User: What surface of LuxU, a phosphorelay protein from Vibrio brasiliensis, does this minibinder cover?

Target: MEYSCTELNYLINNVCFGNEADAMSLIKNLRSEILALGICCDPTSQSFVSIEDISSRKHKLVGSSGLLGLFSLSKYLREIVFIDGQFEYNYYTFVASIRAIISYLDELIRQLGKGKSYRCTCHIE

Starting binder: MNLEEFSFEYLEFDAEQLKKVIKEFENYEDVIDYLEDQMDKEPKNSVLYKLFLIFYKYYKKKAQ

In silico complex, binder last:
């Protein structure tokens, strides 16, 4: 997944009605939910939950990402498959995916932190 | 579309589609009630809660 100025502008303008602080807050909460899901996938964690619960939480994040207009993230999450009885495989596969997702979200946060005048606009047309 | 089915099976559902659902209400007070109900279903620290709160504030201003 790569930074998309089109997706960021959609989030700011169409979801947050132009409020960049709200866009930042949404991205940060999404980031926290992704990390929390990662902890729930760890079979050695006290927060470990069933495959059904993990799949349900991931599906909700697919929907949440889509509502934010982060379609690249929503598609990426949708393509992650959890295999029943394969707890270690599911965990290590999802940890690798988390790294990519967090990198994407952190770039969105970095671009928002620059303010409008300094933000990358290289994807306009 | 049934509003209770809003988040289910909509893999590319976005804010514009949510706005279209909202336009099917007859008045802003029904929209505000819908958004309050959605917020009540979500933890206050969740992204969905904050999304609905952003929409709630927006439509509450429009109802005034």
């Amino acid at each position: 997944m790569e930074y998309s100025c089109t997706e960021l502008n959609y989030l700011i303008n169409n979801v947050c009605f132009g409020n960049e602080a709200d866009a930042m807050s949404l991205i940060k909460n999404l980031r926290s939910e992704i990390l929390a899901l990662g902890i729930c996938c760890d079979p050695t964690s006290q927060s470990f939950v069933s495959i059904e619960d993990i799949s349900s939480r991931k599906h909700k994040l697919v929907g949440s990402s889509g509502l934010l207009g982060l379609f690249s993230l929503s598609k990426y999450l949708r393509e992650i498959v959890f295999i029943d009885g394969q707890f270690e495989y599911n965990y290590y596969t999802f940890v690798a995916s988390i790294r990519a997702i967090i990198s994407y979200l952190d770039e969105l946060i970095r671009q928002l932190g620059k303010g409008k005048s300094y933000r990358c606009t290289c994807h306009i047309e | 579309m049934n509003l209770e089915e809003f988040s289910f099976e909509y893999l590319e559902f976005d804010a514009e589609q949510l706005k279209k659902v909202i336009k099917e209400f007859e008045n802003y007070e029904d929209v505000i009630d819908y958004l309050e109900d959605q917020m009540d279903k979500e933890p206050k620290n969740s992204v969905l809660y904050k999304l609905f709160l952003i929409f709630y504030k927006y439509y509450k201003k429009k109802a005034q």

Expert: It covers a mostly helical face. The binder's third helix lies across the target's Val15, Phe17, Leu26, Leu67 and Leu68, with the polar Asn29, Glu33 and Lys60 nearby. Its first helix and the preceding loop meet the target's Tyr10, Asn14 and Phe71. All structures and rankings here are computer predictions, not laboratory measurements.

User: In the third helix, binder Val47 touches the target's Leu26, Leu30, Glu33 and Leu68, and its backbone hydrogen-bonds to Glu33. What does V47T do?

Expert: The mutant ranks higher than the start and becomes the best design so far. Thr47 keeps the backbone bond and the Leu68 contact, and adds hydrogen bonds to the target's Asn29, Glu33 and Leu30 backbone. Nearby, binder Lys50 switches its hydrogen bond from the target's Ser25 to Asn29. Threonine is shaped like valine but carries a hydroxyl, which probably suits this partly polar site.

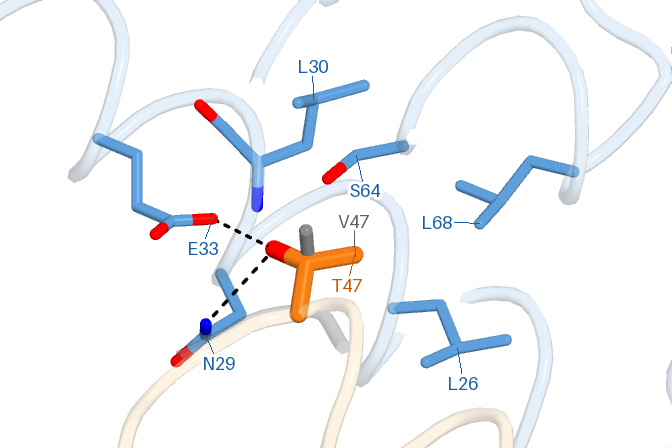
V47T near the target's Asn29, Leu30, Glu33 and Leu68, with the old side chain gray, the new one orange and target residues blue. Each close-up shows one of several predicted models, with close polar atoms joined by dashes; the text goes by what most predictions agree on, which may be fewer bonds.

User: Building on that, what about Y58H? Binder Tyr58 rests against the target's Phe17.

Expert: It ranks about level with the best design so far, so Tyr58 stays. Histidine also meets Phe17, suggesting that a smaller ring can do the same job.

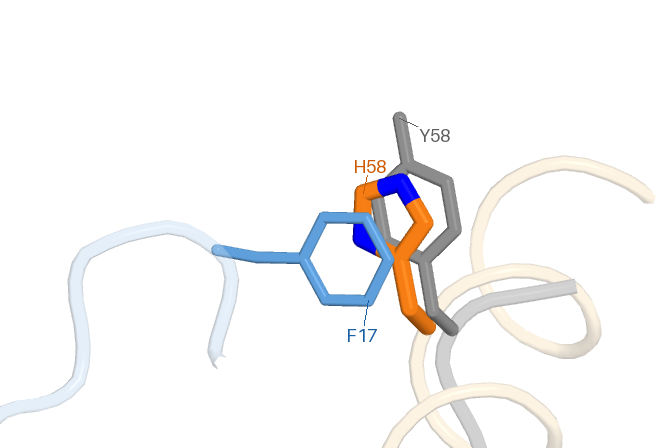
Y58H beside the target's Phe17.

User: Binder Ile54, in the same helix, touches the target's Cys16, Phe17, Asp22 and Leu26. How does I54N fare?

Expert: It ranks lower and is dropped. Asn54 retains only the Asp22 contact. A polar amide is probably a poor substitute for a hydrocarbon side chain among these largely nonpolar neighbors.

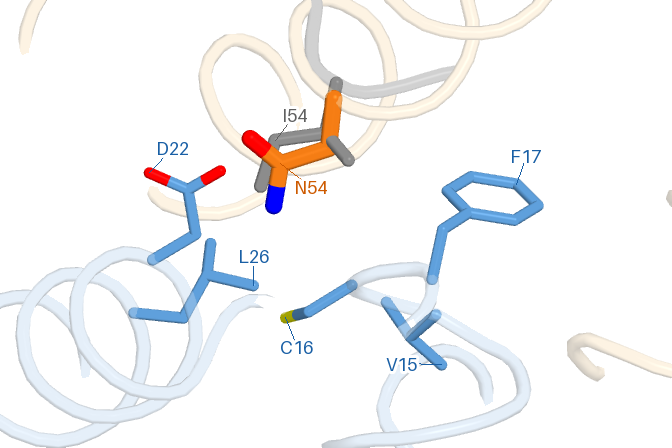
I54N with the target's Cys16, Phe17, Asp22 and Leu26.

User: The binder's own Tyr10 sits in a loop with no steady target contact. What happens with Y10S?

Expert: The ranking is essentially unchanged, and the change is not kept. Serine makes no lasting contact either, so the interface appears not to need this ring.

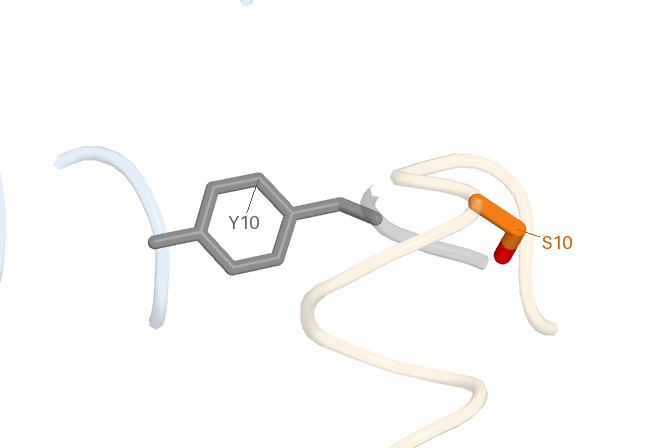
Y10S, with the old binder overlaid on the new pose and no target residue close enough to show.

User: And F13I? In that loop, binder Phe13 leans on the target's Leu67.

Expert: This one ranks about the same, leaving Phe13 in place. Isoleucine still reaches Leu67, a nonpolar contact that seems not to require an aromatic ring.

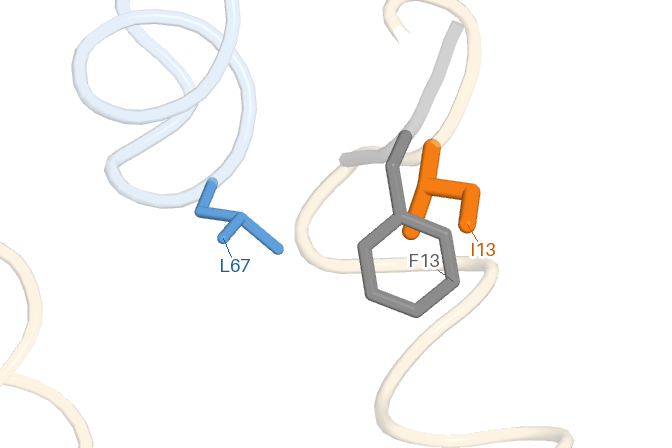
F13I next to the target's Leu67.

User: Back at binder Ile54, against the target's Cys16, Phe17, Asp22 and Leu26, what does I54V do?

Expert: It ranks on a par with the best design so far, which keeps isoleucine. Val54 touches Phe17 and Asp22 but gives up Cys16 and Leu26. Since valine is tolerated and asparagine is not, nonpolar character probably matters more here than full reach.

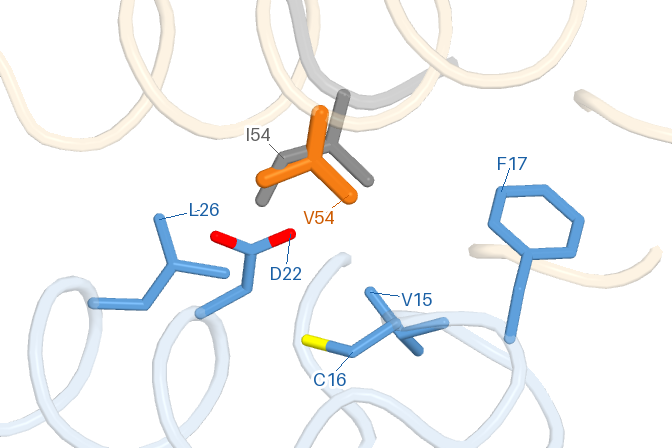
I54V with the target's Cys16, Phe17, Asp22 and Leu26.

User: Binder Leu51, also in the third helix, contacts the target's Val15, Leu67 and Leu68. How about L51V?

Expert: There is no real shift in rank, so Leu51 remains. Valine holds on to Leu67 and meets Leu26 in place of Val15 and Leu68. Binder Phe8 also replaces Phe13 against the target's Leu67. One set of hydrophobic contacts seems to substitute for another.

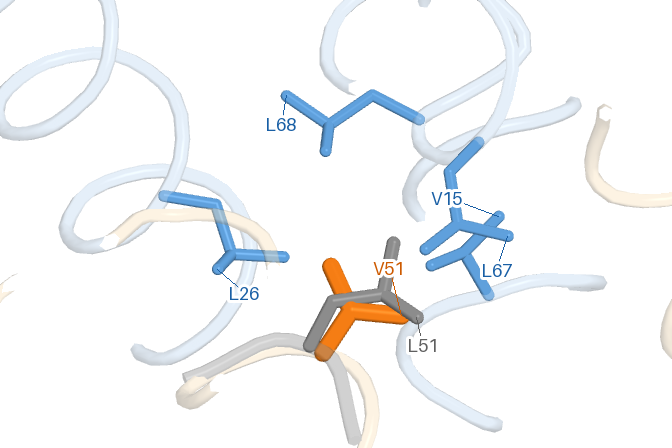
L51V among the target's Val15, Leu26, Leu67 and Leu68.

User: Binder Leu3, near the N-terminus, has no stable contact with the target. What comes of L3F?

Expert: The mutant ranks much the same and is set aside. The larger phenylalanine finds no regular partner on the target either.

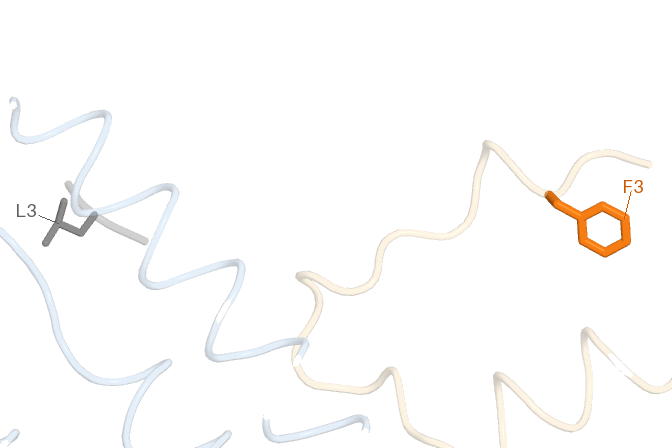
L3F, with the old binder superimposed on the new pose and no target residue within drawing range.

User: Binder Glu42, in a loop, forms a salt bridge with the target's Lys60. What about E42H?

Expert: The rank holds steady, and Glu42 stays. Histidine only grazes Lys60, so the salt bridge is gone. That charge pair may contribute little, as is common when water competes for both partners.

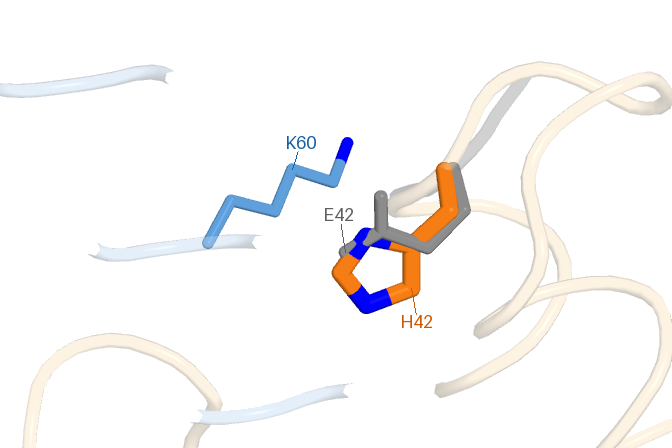
E42H near the target's Lys60.

User: In the first helix, binder Lys19 hydrogen-bonds to the side chain and backbone of the target's Asn14. How does K19F compare?

Expert: It ranks alongside the best design so far without replacing it. Phenylalanine cannot form those bonds, but lies against the target's Tyr10 and Asn14. The new packing may offset the lost polar contacts.

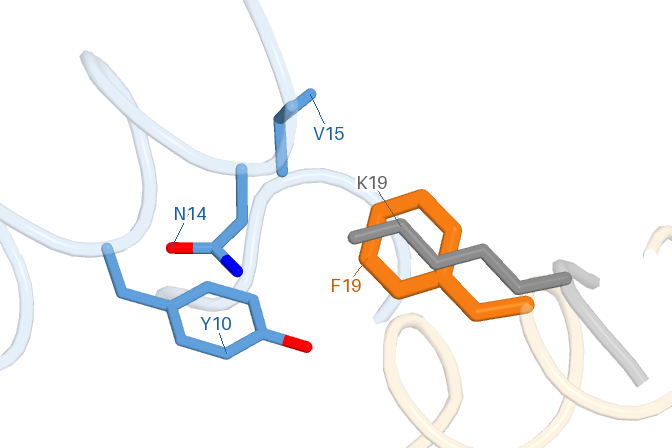
K19F with the target's Tyr10, Asn14 and Val15.

User: What does Y10Q do at binder Tyr10, the loop residue without a steady partner?

Expert: It ranks no better or worse, and is not adopted. Glutamine also lacks a consistent contact, though binder Phe8 now touches the target's Leu67. As with serine, the side chain here seems to matter little.

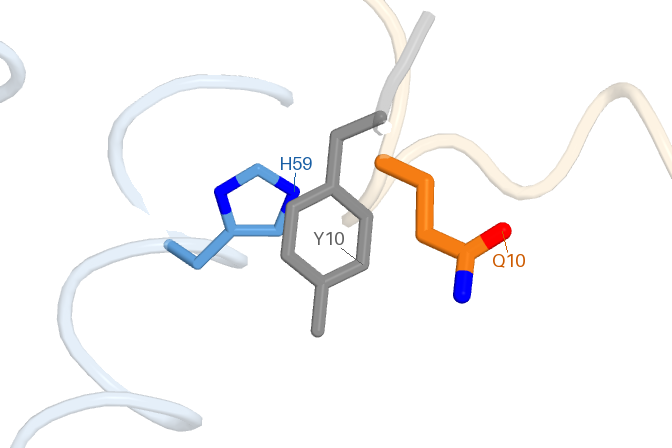
Y10Q with the target's His59.

User: And L3M, at binder Leu3, which has no lasting hold on the target?

Expert: The ranking hardly moves, so leucine is retained. Flexible methionine, like phenylalanine, settles on nothing, which suggests this position lies outside the interface.

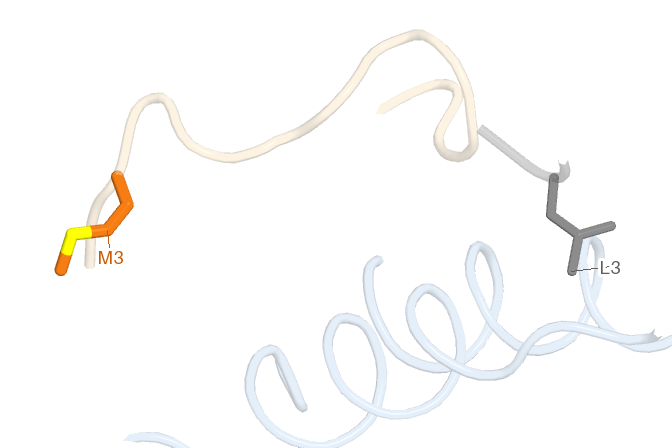
L3M, with the old binder laid over the new pose and no target residue near enough to appear.

User: Binder Glu16, in the first helix, lies against the target's Tyr10 and hydrogen-bonds to it. What happens with E16A?

Expert: This mutant ranks about equally, and Glu16 is kept. Alanine loses the side-chain contacts, but its backbone forms a hydrogen bond with that tyrosine. The main chain may be enough here.

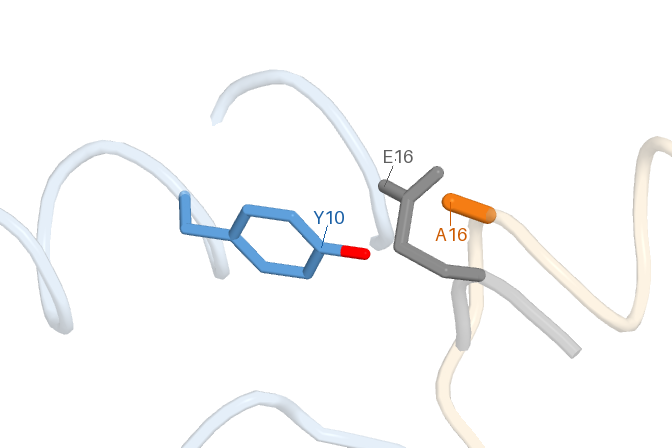
E16A beside the target's Tyr10.

User: Just before that helix, binder Asp14 touches the target's Phe71. How does D14N do?

Expert: Its rank is comparable, so aspartate stays. The asparagine keeps the Phe71 contact and also meets the target's Gly66. The two side chains are similar in shape, and the negative charge appears dispensable.

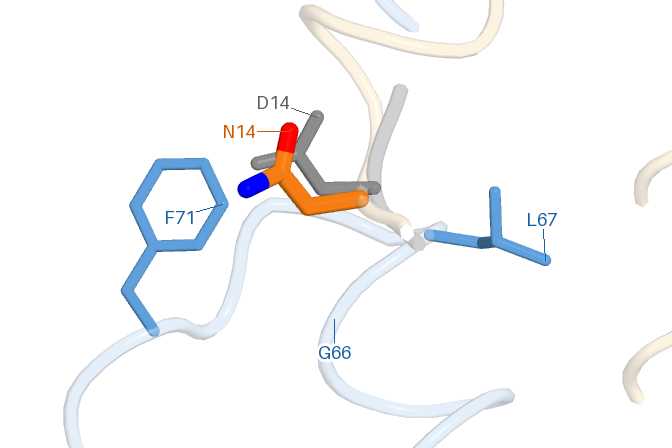
D14N with the target's Gly66, Leu67 and Phe71.

User: Binder Met1 makes no steady contact with the target. What about M1F?

Expert: It ranks roughly where the best design so far does and is not carried forward. The ring gains no stable contact, probably because this end of the chain is loose.

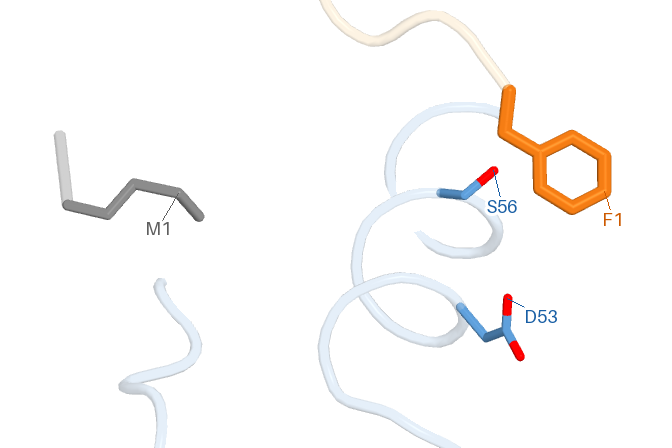
M1F with the target's Asp53 and Ser56, the old binder overlaid on the new pose.

User: Binder Glu12, a loop residue, makes a salt bridge to the target's Arg78. What does E12Q do?

Expert: The ranking stays about even, and Glu12 remains. Neutral glutamine loses the bridge and has no other regular contact. Like the pairing with the target's Lys60, this one seems to add little.

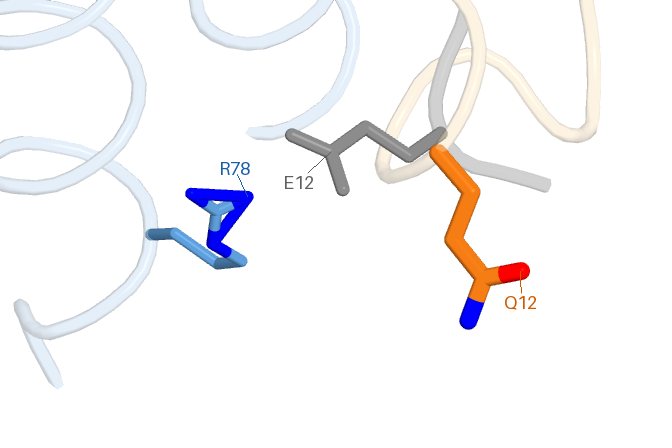
E12Q near the target's Arg78.

User: In the third helix, binder Phe55 sits against the target's Val15 and Phe17. How does F55L fare?

Expert: It ranks better, and the best design so far now carries V47T/F55L. Leu55 keeps only the Phe17 contact. Binder Leu51 also leaves the target's Val15, and binder Phe13 leaves Leu67. These losses do not explain the gain, though the smaller side chain may let the binder settle more comfortably.

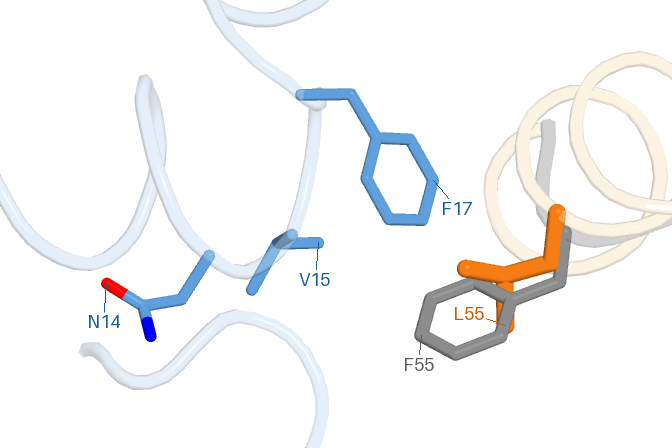
F55L with the target's Asn14, Val15 and Phe17.

User: In that design, binder Ala15 in the first helix touches the target's Tyr10 and Leu67, and shares a backbone-to-backbone hydrogen bond with Gly66. What about A15I?

Expert: The mutant ranks worse, so alanine stays. Isoleucine touches the target's Tyr10 and Val15, but loses Leu67 and the Gly66 bond. Binder Asp14 and Leu18 also part from the target's Gly66 and Leu67, respectively. Binder Lys19 gains contacts with the target's Asn14 backbone and Phe17, apparently not enough to compensate. The added bulk probably pushes the backbones apart.

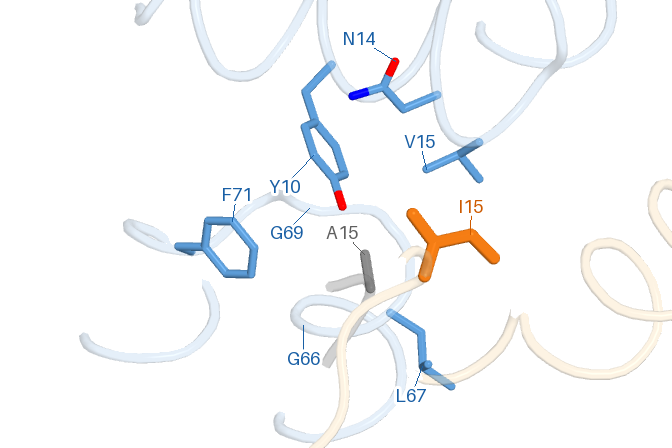
A15I among the target's Tyr10, Val15, Gly66 and Leu67.

User: And A15L, at the same binder alanine that meets the target's Tyr10, Gly66 and Leu67?

Expert: It ranks lower than the best design so far and is discarded. Leucine only brushes those residues, the backbone bond disappears, and binder Asp14 and Leu18 lose the same contacts as before. Isoleucine and leucine branch differently yet both rank worse, pointing to size as the likely cause.

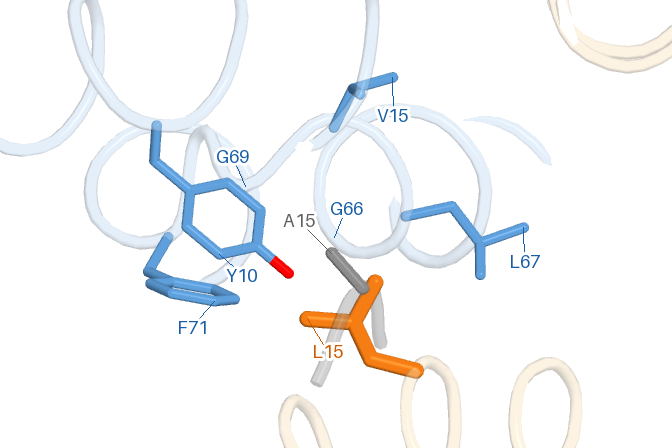
A15L among the target's Tyr10, Val15, Gly66 and Leu67.

User: Which design is best overall?

Expert: V47T/F55L ranks far higher than the start, and its interface is predicted with confidence.

Final binder: MNLEEFSFEYLEFDAEQLKKVIKEFENYEDVIDYLEDQMDKEPKNSTLYKLFLILYKYYKKKAQ

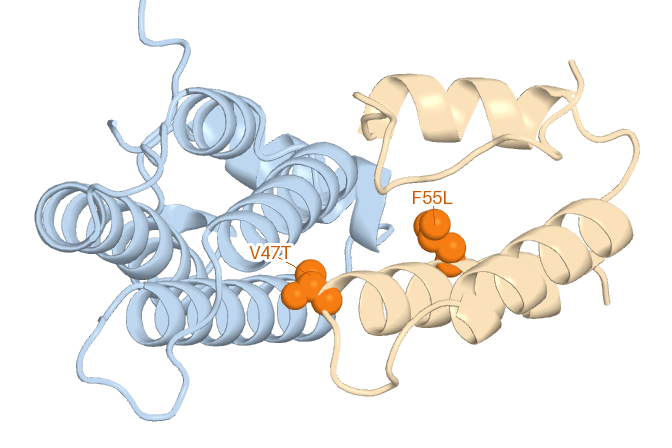
The final complex, with the target pale blue, the binder pale orange and the changed side chains at 47 and 55 as orange spheres.

User: So what does this target want from a binder?

Expert: The predictions favor a nonpolar face on the binder's third helix, with a polar anchor at one end. At binder position 47, threonine supplies hydrogen bonds to the target's Asn29, Glu33 and Leu30 backbone. Positions 51 and 54 suit aliphatic side chains over the target's leucines, with valine tolerated at either. Against the target's Phe17, leucine is preferred to phenylalanine at 55, while tyrosine or histidine serves at 58. Binder Leu48 also contacts the target's Lys60 and Ser64, but its preferences are untested.

In the first helix, the predictions favor a small residue at binder position 15, where alanine lets the backbone bond to the target's Gly66. The binder's N-terminal positions and individual salt bridges appear to offer little leverage. The changes to avoid are bulky side chains at 15 and a polar one such as asparagine at 54.